# Mutating an antibody Fv against cadherin-23

A glutamate stood out on a strand near the start of the target, a cadherin domain of human cadherin-23. Its negative charge lay beside a stretch of alanines, isoleucine and leucine, so the site offered charge, nonpolar surface and strand backbone close together.

Target sequence: SNASYEAAILENLALGTEIVRVQAYSIDNLNQITYRFNAYTSTQAKALFKIDAITGVITVQGLVDREKGDFYTLTVVADDGGPKVDSTVKVYITVLDENDNSPRF

Starting antibody Fv, heavy and light variable domains: VH: EVQLVQSGAEVKKPGSSVKVSCKASGGTFSDYAISWVRQAPGQGLEWMGGISLFIGTINYAQKFQGRVTITADESTSTAYMELSSLRSEDTAVYYCARRPIGDKARSEYSWGQGTLVTVSS VL: NFMLTQPHSVSESPGKTVTISCTRSSGDIRVGLFYWYQQRPGSAPTTVIYRNYYRPSGVPDRFSGSIDSSSNSASLTISGLKTEDEADYYCQSYEFSPQVMVFGGGTKLTVL

Folding the sequences together gives this model.
């Protein structure tokens, strides 16, 4: 089965704000895992979010504006450097408006 | 609508174990995470641990590490929480609660009805 | 992990408005999902606010949730208080990696 992560954030976060951390394990438990976004991650999402290649921590690197987008899917590749197919996970990020009291479906 | 139905009340002696079940009806079991939360008499809610089949993880609160085992049976849509080496302070109501994951993340939480476990000699 | 701090008790008269705070000890309040639960004596908790702002079906619109980034807190506001609102209220959020539920200590609401 595919793992996934989720977070909800308000718009206008400060640059560098940590959102969520992705964590993968090497089968041999000997290799350093590196993380990156792949080509399925939109250009808009890559402009807004950054993943640290070593720690898997996802941070804000652009101004998140709910009017420009309220939902993002980040596809993260975990690469252990071995001769196998890299693992991927999805990270779902919902952008909420501050103090929005309206019911939603 | 998902309903969570828990097993019945139990009276246990110190040093024994208890296993509480939480059966989900409605919805797909792998679409959500199950958390176990307890409440001692007159006290607040205390998270014990949780299981997510979708993410493939089980997490335990540090306080319960080594005494709690959380499992799930997808074929019966049932989660289980087993607490060993029971003490009198483990007397509490034990709740299961679920949160949808993935494309269901916008749904609200559901709580089971609670299971009273009384630990006394 | 972070902690969520709630006042131990609040009270207010019928018809008035009360706000129950839930302050996050570390990390930005704007990164998270907040839930509010109502618990009457002898009953399981029920959800009155999910995902910061939303009411489940059947919860009156006099219940609302909000986030205040300057105080790093979430709030539950109940307007038009009724005697039936007398209960314990818990806030709850998540650390997402790993998935860990964090509860506030609970607030006893008394409607005088």
């Amino acid at each position: 089965s595919n793992a996934s992560y989720e977070a909800a954030i308000l718009e206008n976060l400060a640059l560098g704000t940590e959102i969520v951390r992705v964590q993968a394990y090497s089968i041999d438990n000997l290799n350093q895992i590196t993380y990156r976004f792949n080509a399925y991650t939109s250009t808009q999402a890559k402009a807004l979010f950054k993943i640290d290649a070593i720690t898997g921590v996802i941070t804000v690197q652009g101004l998140v504006d709910r009017e420009k987008g309220d939902f993002y899917t980040l596809t993260v590749v975990a690469d252990d450097g071995g001769p196998k197919v890299d693992s991927t996970v999805k990270v779902y990020i919902t952008v909420l408006d501050e103090n929005d009291n309206s019911p939603r479906f | 609508e998902v309903q969570l139905v828990q097993s019945g009340a139990e009276v246990k002696k110190p040093g024994s174990s208890v296993k509480v079940s939480c059966k989900a009806s409605g919805g797909t079991f792998s679409d959500y995470a199950i958390s176990w939360v307890r409440q001692a008499p007159g006290q607040g809610l205390e998270w014990m641990g949780g299981i997510s089949l979708f993410i493939g993880t089980i997490n335990y609160a540090q306080k319960f590490q080594g005494r709690v085992t959380i499992t799930a049976d997808e074929s019966t849509s049932t989660a289980y929480m087993e607490l060993s080496s029971l003490r009198s302070e483990d007397t509490a109501v034990y709740y299961c609660a679920r949160r949808p994951i993935g494309d269901k993340a916008r749904s609200e939480y559901s709580w089971g009805q609670g299971t009273l476990v009384t630990v006394s000699s | 992990n972070f902690m969520l701090t709630q006042p131990h008790s609040v009270s207010e008269s019928p018809g008035k408005t009360v706000t129950i705070s839930c302050t996050r000890s570390s990390g930005d309040i704007r990164v998270g999902l907040f839930y509010w639960y109502q618990q009457r004596p002898g009953s399981a908790p029920t959800t009155v606010i999910y995902r910061n702002y939303y009411r489940p079906s059947g919860v009156p619109d006099r219940f609302s949730g909000s986030i205040d980034s300057s105080s790093n807190s979430a709030s539950l506001t109940i307007s038009g208080l009724k005697t039936e609102d007398e209960a314990d209220y818990y806030c709850q959020s998540y650390e997402f990696s790993p998935q860990v539920m964090v509860f506030g200590g609970g607030t006893k609401l008394t409607v005088l």

Nothing was measured: all structures and effects on binding were computed predictions. Binder residues are marked heavy or light, and all others belong to the target. Numbering runs sequentially along each chain and follows no antibody scheme. Each trial was compared with the parent sequence, meaning the best design up to that point.

Trial 1. The light Leu33 to Thr variant was predicted to bind less strongly than the parent sequence. In CDR-L1, the leucine had rested against Ala8, whereas the threonine variant could not be placed reliably on the target. A shorter, more polar side chain may have covered that alanine poorly.

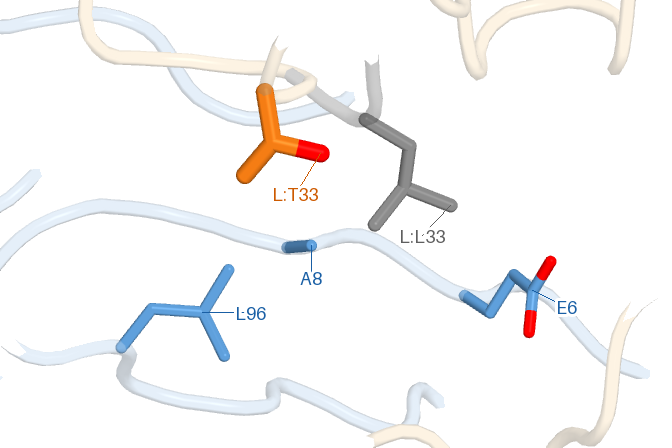
Light Leu33 to Thr, with the old side chain in gray, the new one in orange and target Glu6, Ala8 and Leu96 in blue. Only one of the repeated predictions is pictured each time, with dashes for its possible hydrogen bonds; the text goes by what most predictions agree on, which may be fewer bonds.

Trial 2. With light Arg30 to Tyr in place, the binder was expected to bind worse. This CDR-L1 arginine had lain against Leu10 and Leu13 and hydrogen-bonded to the backbones of Leu10 and Asn12. The variant's pose was uncertain, but a rigid ring was plausibly a poor substitute for a flexible chain with a polar tip.

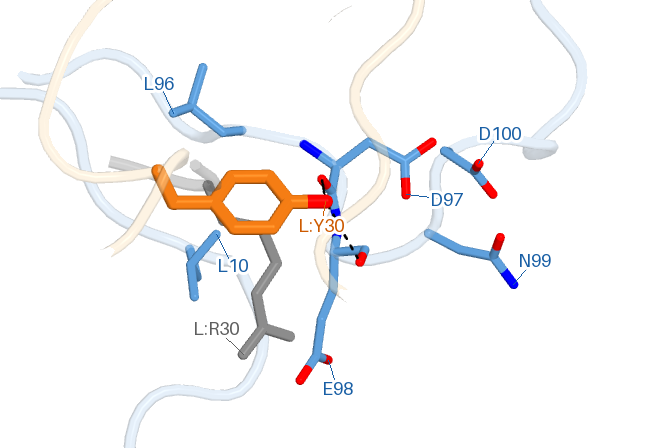
Light Arg30 to Tyr, with the old binder laid onto the new pose, near target Leu10 and Leu96 through Asp100.

Trial 3. Carrying light Gly32 to Gln, the modelled complex appeared less stable. The CDR-L1 glycine had paired its backbone with that of Ala8, and no dependable arrangement emerged with glutamine. Such a close approach probably left little room for a side chain.

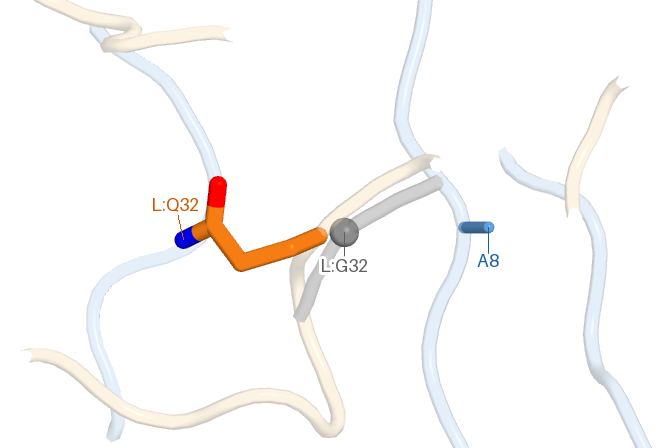
Light Gly32 to Gln beside target Ala8.

Trial 4. Light Arg51 to Thr gave a predicted gain in affinity. In CDR-L2, the arginine had only grazed Thr94 and Leu96, while threonine settled against Leu96. A compact, uncharged group seemed to suit that nonpolar neighbour. Elsewhere, light Asp28 met Thr17, and heavy Arg106 reached Leu96 while approaching the like-charged Arg66. The mutation was carried forward.

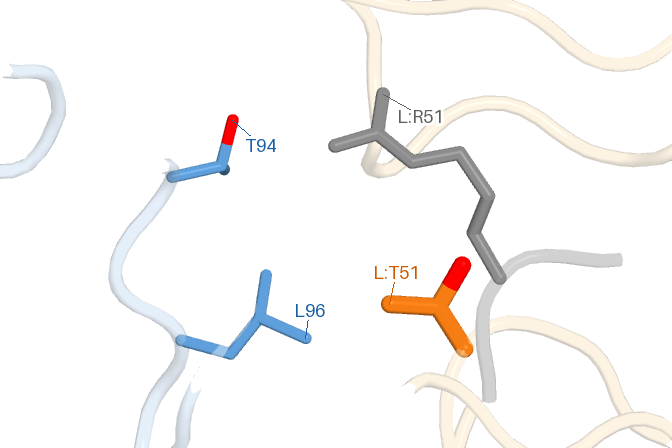
Light Arg51 to Thr beside target Thr94 and Leu96.

Trial 5. Versus the parent sequence, heavy Phe54 to Trp was computed to bind slightly worse. Either ring at this CDR-H2 position lay against Tyr92. Contacts formed elsewhere, but heavy Ile55 lost Ser4 and light Ile67 lost Leu10, suggesting that the larger ring nudged the interface out of its earlier fit.

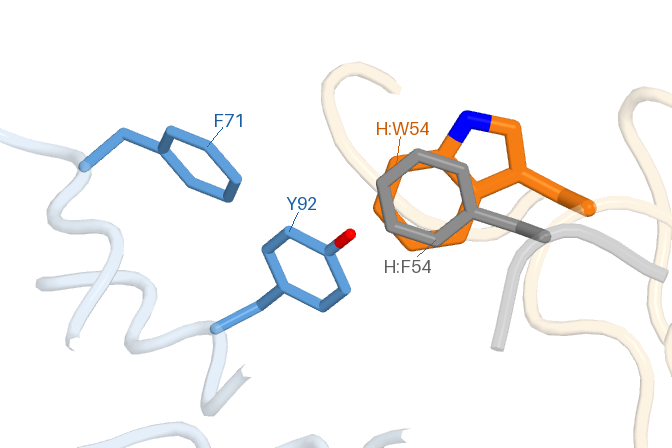
Heavy Phe54 to Trp beside target Phe71 and Tyr92.

Trial 6. The binder bearing heavy Ile55 to Leu was predicted to engage the target far more tightly. The CDR-H2 isoleucine had touched Ser4 and Glu6. Leucine kept both, added Tyr5 and Tyr92, and formed a backbone-to-backbone hydrogen bond with Ser4. Leucine branches one carbon farther from the backbone than isoleucine does, which may have let the loop sit closer. This variant became the parent sequence.

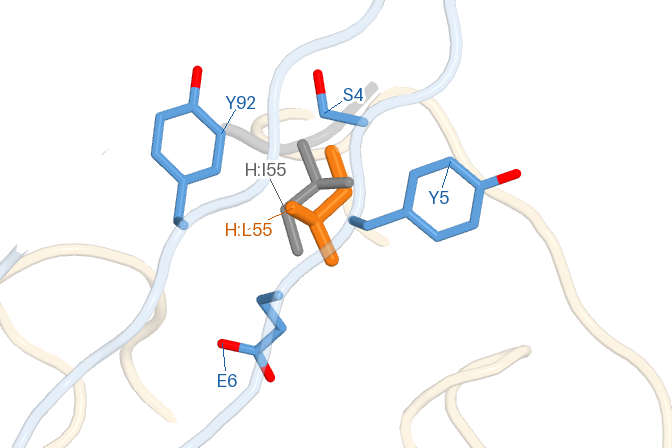
Heavy Ile55 to Leu among target Ser4, Tyr5, Glu6 and Tyr92.

Trial 7. The light Thr51 to Arg variant was predicted to bind less strongly than the parent sequence. The restored arginine again only skimmed Thr94 and Leu96, and heavy Arg106 lost a salt bridge to Asp70. The preference for threonine therefore held with heavy Leu55 present.

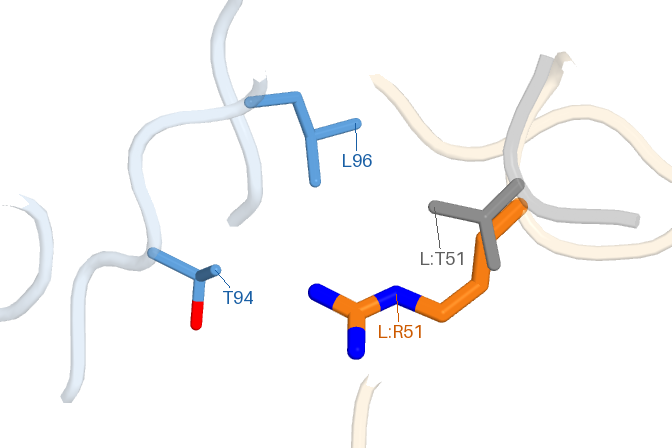
Light Thr51 to Arg beside target Thr94 and Leu96.

Trial 8. With light Thr51 to Phe in place, binding was expected to be worse. Phenylalanine touched Leu96 as threonine had, but heavy Arg106 lost its contacts with Asp70 and Leu96. Since arginine and phenylalanine both trailed threonine, small size probably mattered more here than hydrophobicity alone.

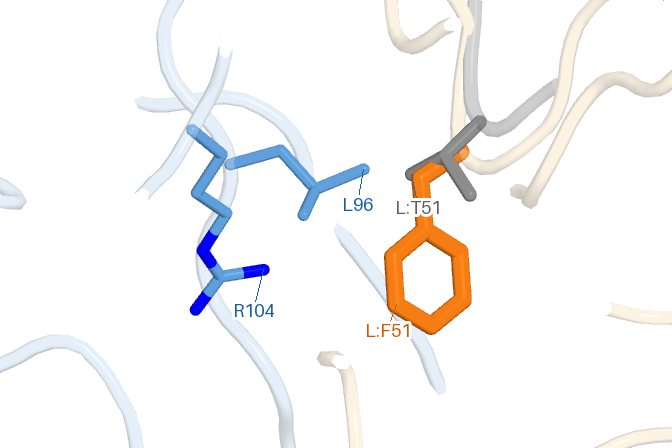
Light Thr51 to Phe near target Leu96 and Arg104.

Trial 9. Carrying heavy Gly102 to Leu, the modelled complex appeared about as stable as before. This CDR-H3 residue kept its backbone hydrogen bond to Thr94 and gained hydrogen bonding and packing with Glu6. Heavy Lys104 and heavy Ala105 took over Asp70 and Leu96 from heavy Arg106, so the loop seemed to trade contacts without net benefit. Glycine stayed.

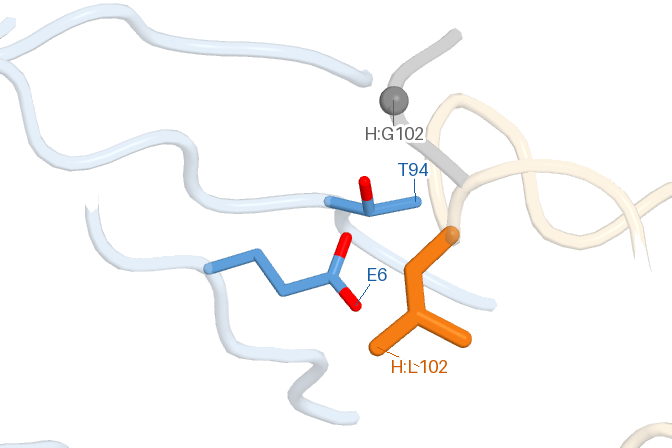
Heavy Gly102 to Leu, with the old binder laid onto the new pose, near target Glu6 and Thr94.

Trial 10. Heavy Arg99 to Glu gave a predicted loss in affinity. The CDR-H3 arginine had formed a salt bridge with Glu6, whereas glutamate found no lasting partner, and the backbone bond between heavy Leu55 and Ser4 also disappeared. Reversing the charge likely turned attraction into repulsion.

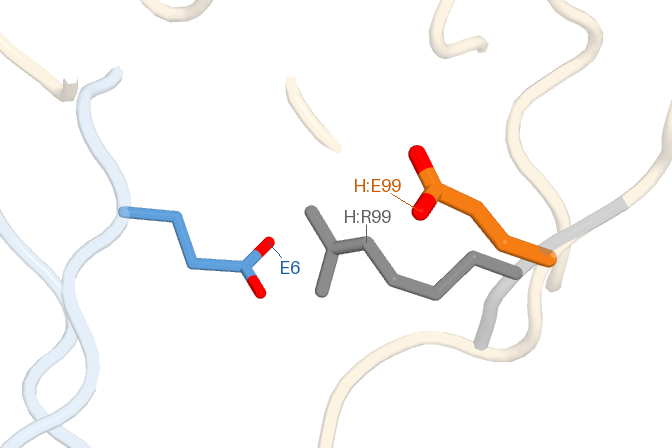
Heavy Arg99 to Glu near target Glu6.

Trial 11. Versus the parent sequence, light Asn52 to Met was computed to bind about equally well. The CDR-L2 asparagine had scarcely reached Leu10 and Leu96, while methionine lay against Leu10. Light Arg30 gained a salt bridge to Glu98, but light Ile67 left Leu10 and light Tyr53 left Asp100. Gains and losses may have cancelled, and the mutation was not kept.

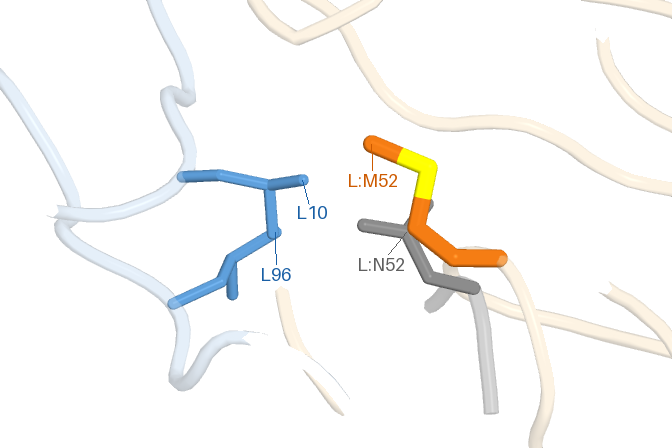
Light Asn52 to Met beside target Leu10 and Leu96.

Trial 12. The binder bearing heavy Pro100 to Arg was predicted to engage the target about as tightly as the parent sequence. Neither residue at this CDR-H3 position made a persistent contact with the target, which probably explained the indifference despite some shifts elsewhere. Proline was retained.

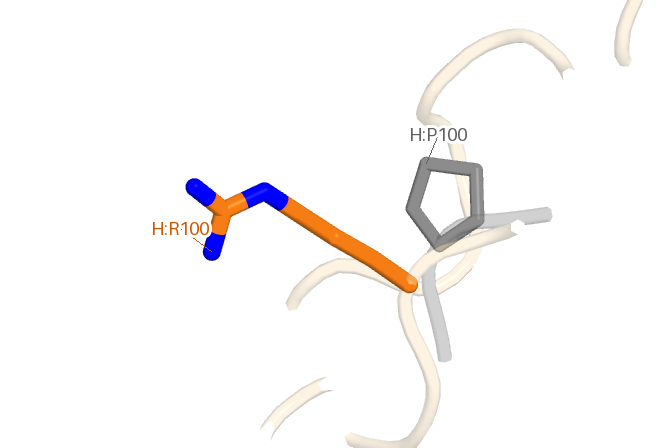
Heavy Pro100 to Arg, with no target residue close enough to draw.

Trial 13. The light Asn52 to Tyr variant was predicted to bind more strongly than the parent sequence. Tyrosine lay against both Leu10 and Leu96, which asparagine had only brushed. Some contacts were lost, including that of heavy Arg106 with Leu96, and light Arg30 gained a salt bridge to Glu98. Because that bridge had also appeared with methionine, spanning both leucines with a broad ring was the likelier source of the gain. The mutation was carried forward.

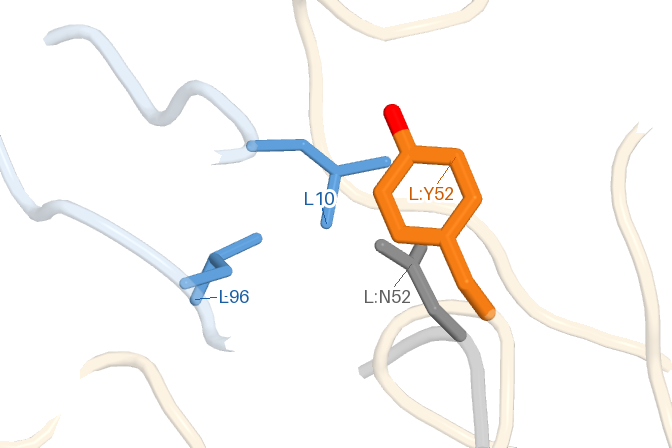
Light Asn52 to Tyr beside target Leu10 and Leu96.

Trial 14. With light Tyr53 to Asp in place, binding was expected to be about the same. The CDR-L2 tyrosine had leaned on Glu98, while aspartate merely brushed Asn99. Heavy Arg106 gained contact with Leu96 and a salt bridge to Asp97, perhaps compensating. The parent sequence was unchanged.

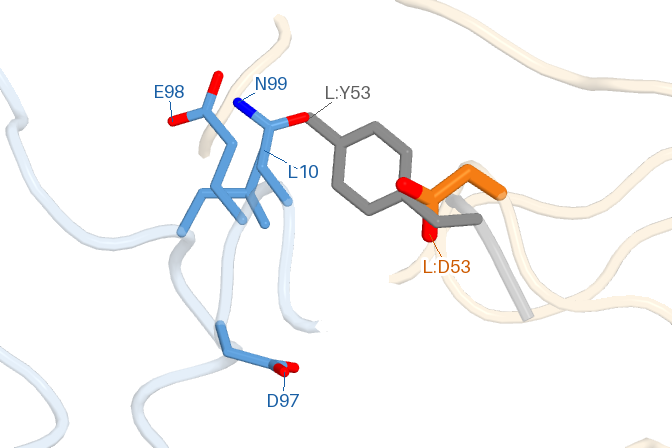
Light Tyr53 to Asp near target Leu10, Asp97, Glu98 and Asn99.

Trial 15. Carrying heavy Ala105 to Arg, the modelled complex appeared roughly as stable as before. The CDR-H3 alanine had touched Thr94. Arginine instead reached Leu96 and formed a salt bridge with Asp70, but it also approached Arg66, so repulsion may have offset attraction. Alanine stayed.

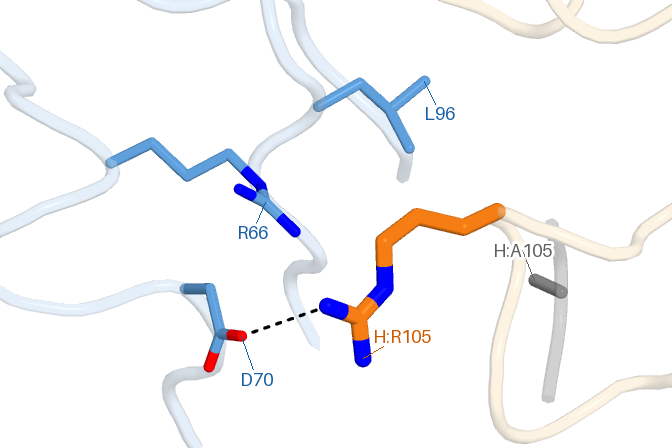
Heavy Ala105 to Arg, with the old binder laid onto the new pose, near target Arg66, Asp70 and Leu96.

Trial 16. Heavy Gly102 to Leu, now alongside light Tyr52, made no real difference to predicted affinity. Its backbone hydrogen bond moved from Thr94 to Glu6, and the leucine met Phe71 and Tyr92, while heavy Asp103 lost Phe71 and heavy Ala105 lost Thr94. The loop again seemed to swap comparable contacts, and the mutation was not kept.

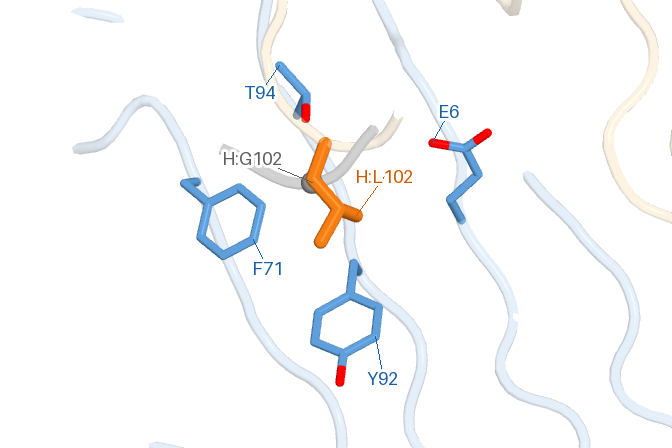
Heavy Gly102 to Leu among target Glu6, Phe71, Tyr92 and Thr94.

The best design came from trial 13 and combined light Arg51 to Thr, heavy Ile55 to Leu and light Asn52 to Tyr. It was predicted to bind far better than the start, although confidence in its modelled interface was moderate.

Final sequence: VH: EVQLVQSGAEVKKPGSSVKVSCKASGGTFSDYAISWVRQAPGQGLEWMGGISLFLGTINYAQKFQGRVTITADESTSTAYMELSSLRSEDTAVYYCARRPIGDKARSEYSWGQGTLVTVSS VL: NFMLTQPHSVSESPGKTVTISCTRSSGDIRVGLFYWYQQRPGSAPTTVIYTYYYRPSGVPDRFSGSIDSSSNSASLTISGLKTEDEADYYCQSYEFSPQVMVFGGGTKLTVL

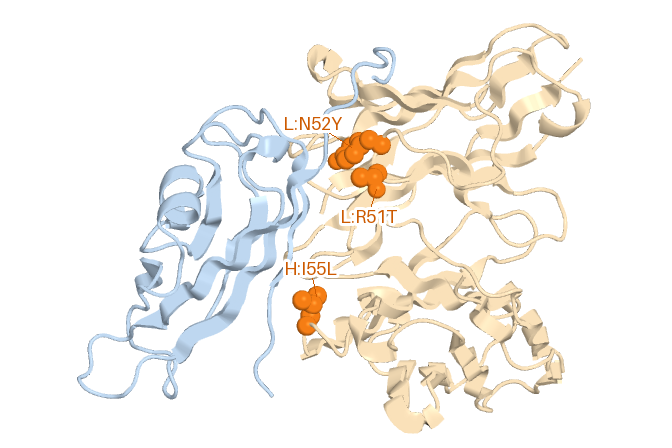
The final complex, with the target in pale blue, the binder in pale orange and side chains that differ from the start as orange spheres.

Against this target, the predictions favored close backbone pairing supported by well-fitted side chains. On the heavy chain, that meant leucine at 55 against Ser4, Glu6 and Tyr92, a positive arginine at 99 facing Glu6, and a slight preference for phenylalanine over tryptophan at 54. On the light chain, it meant a compact threonine at 51 against Leu96 and an aromatic tyrosine at 52 across Leu10 and Leu96, with light Arg30, light Gly32 and light Leu33 preserved along the strand from Ala8 to Leu10. The changes to avoid were the substitutions tried in that light loop, bulky residues at light 51 and a negative charge at heavy 99. Those tried at heavy 100, 102 and 105 and at light 53 were tolerated but brought no predicted gain.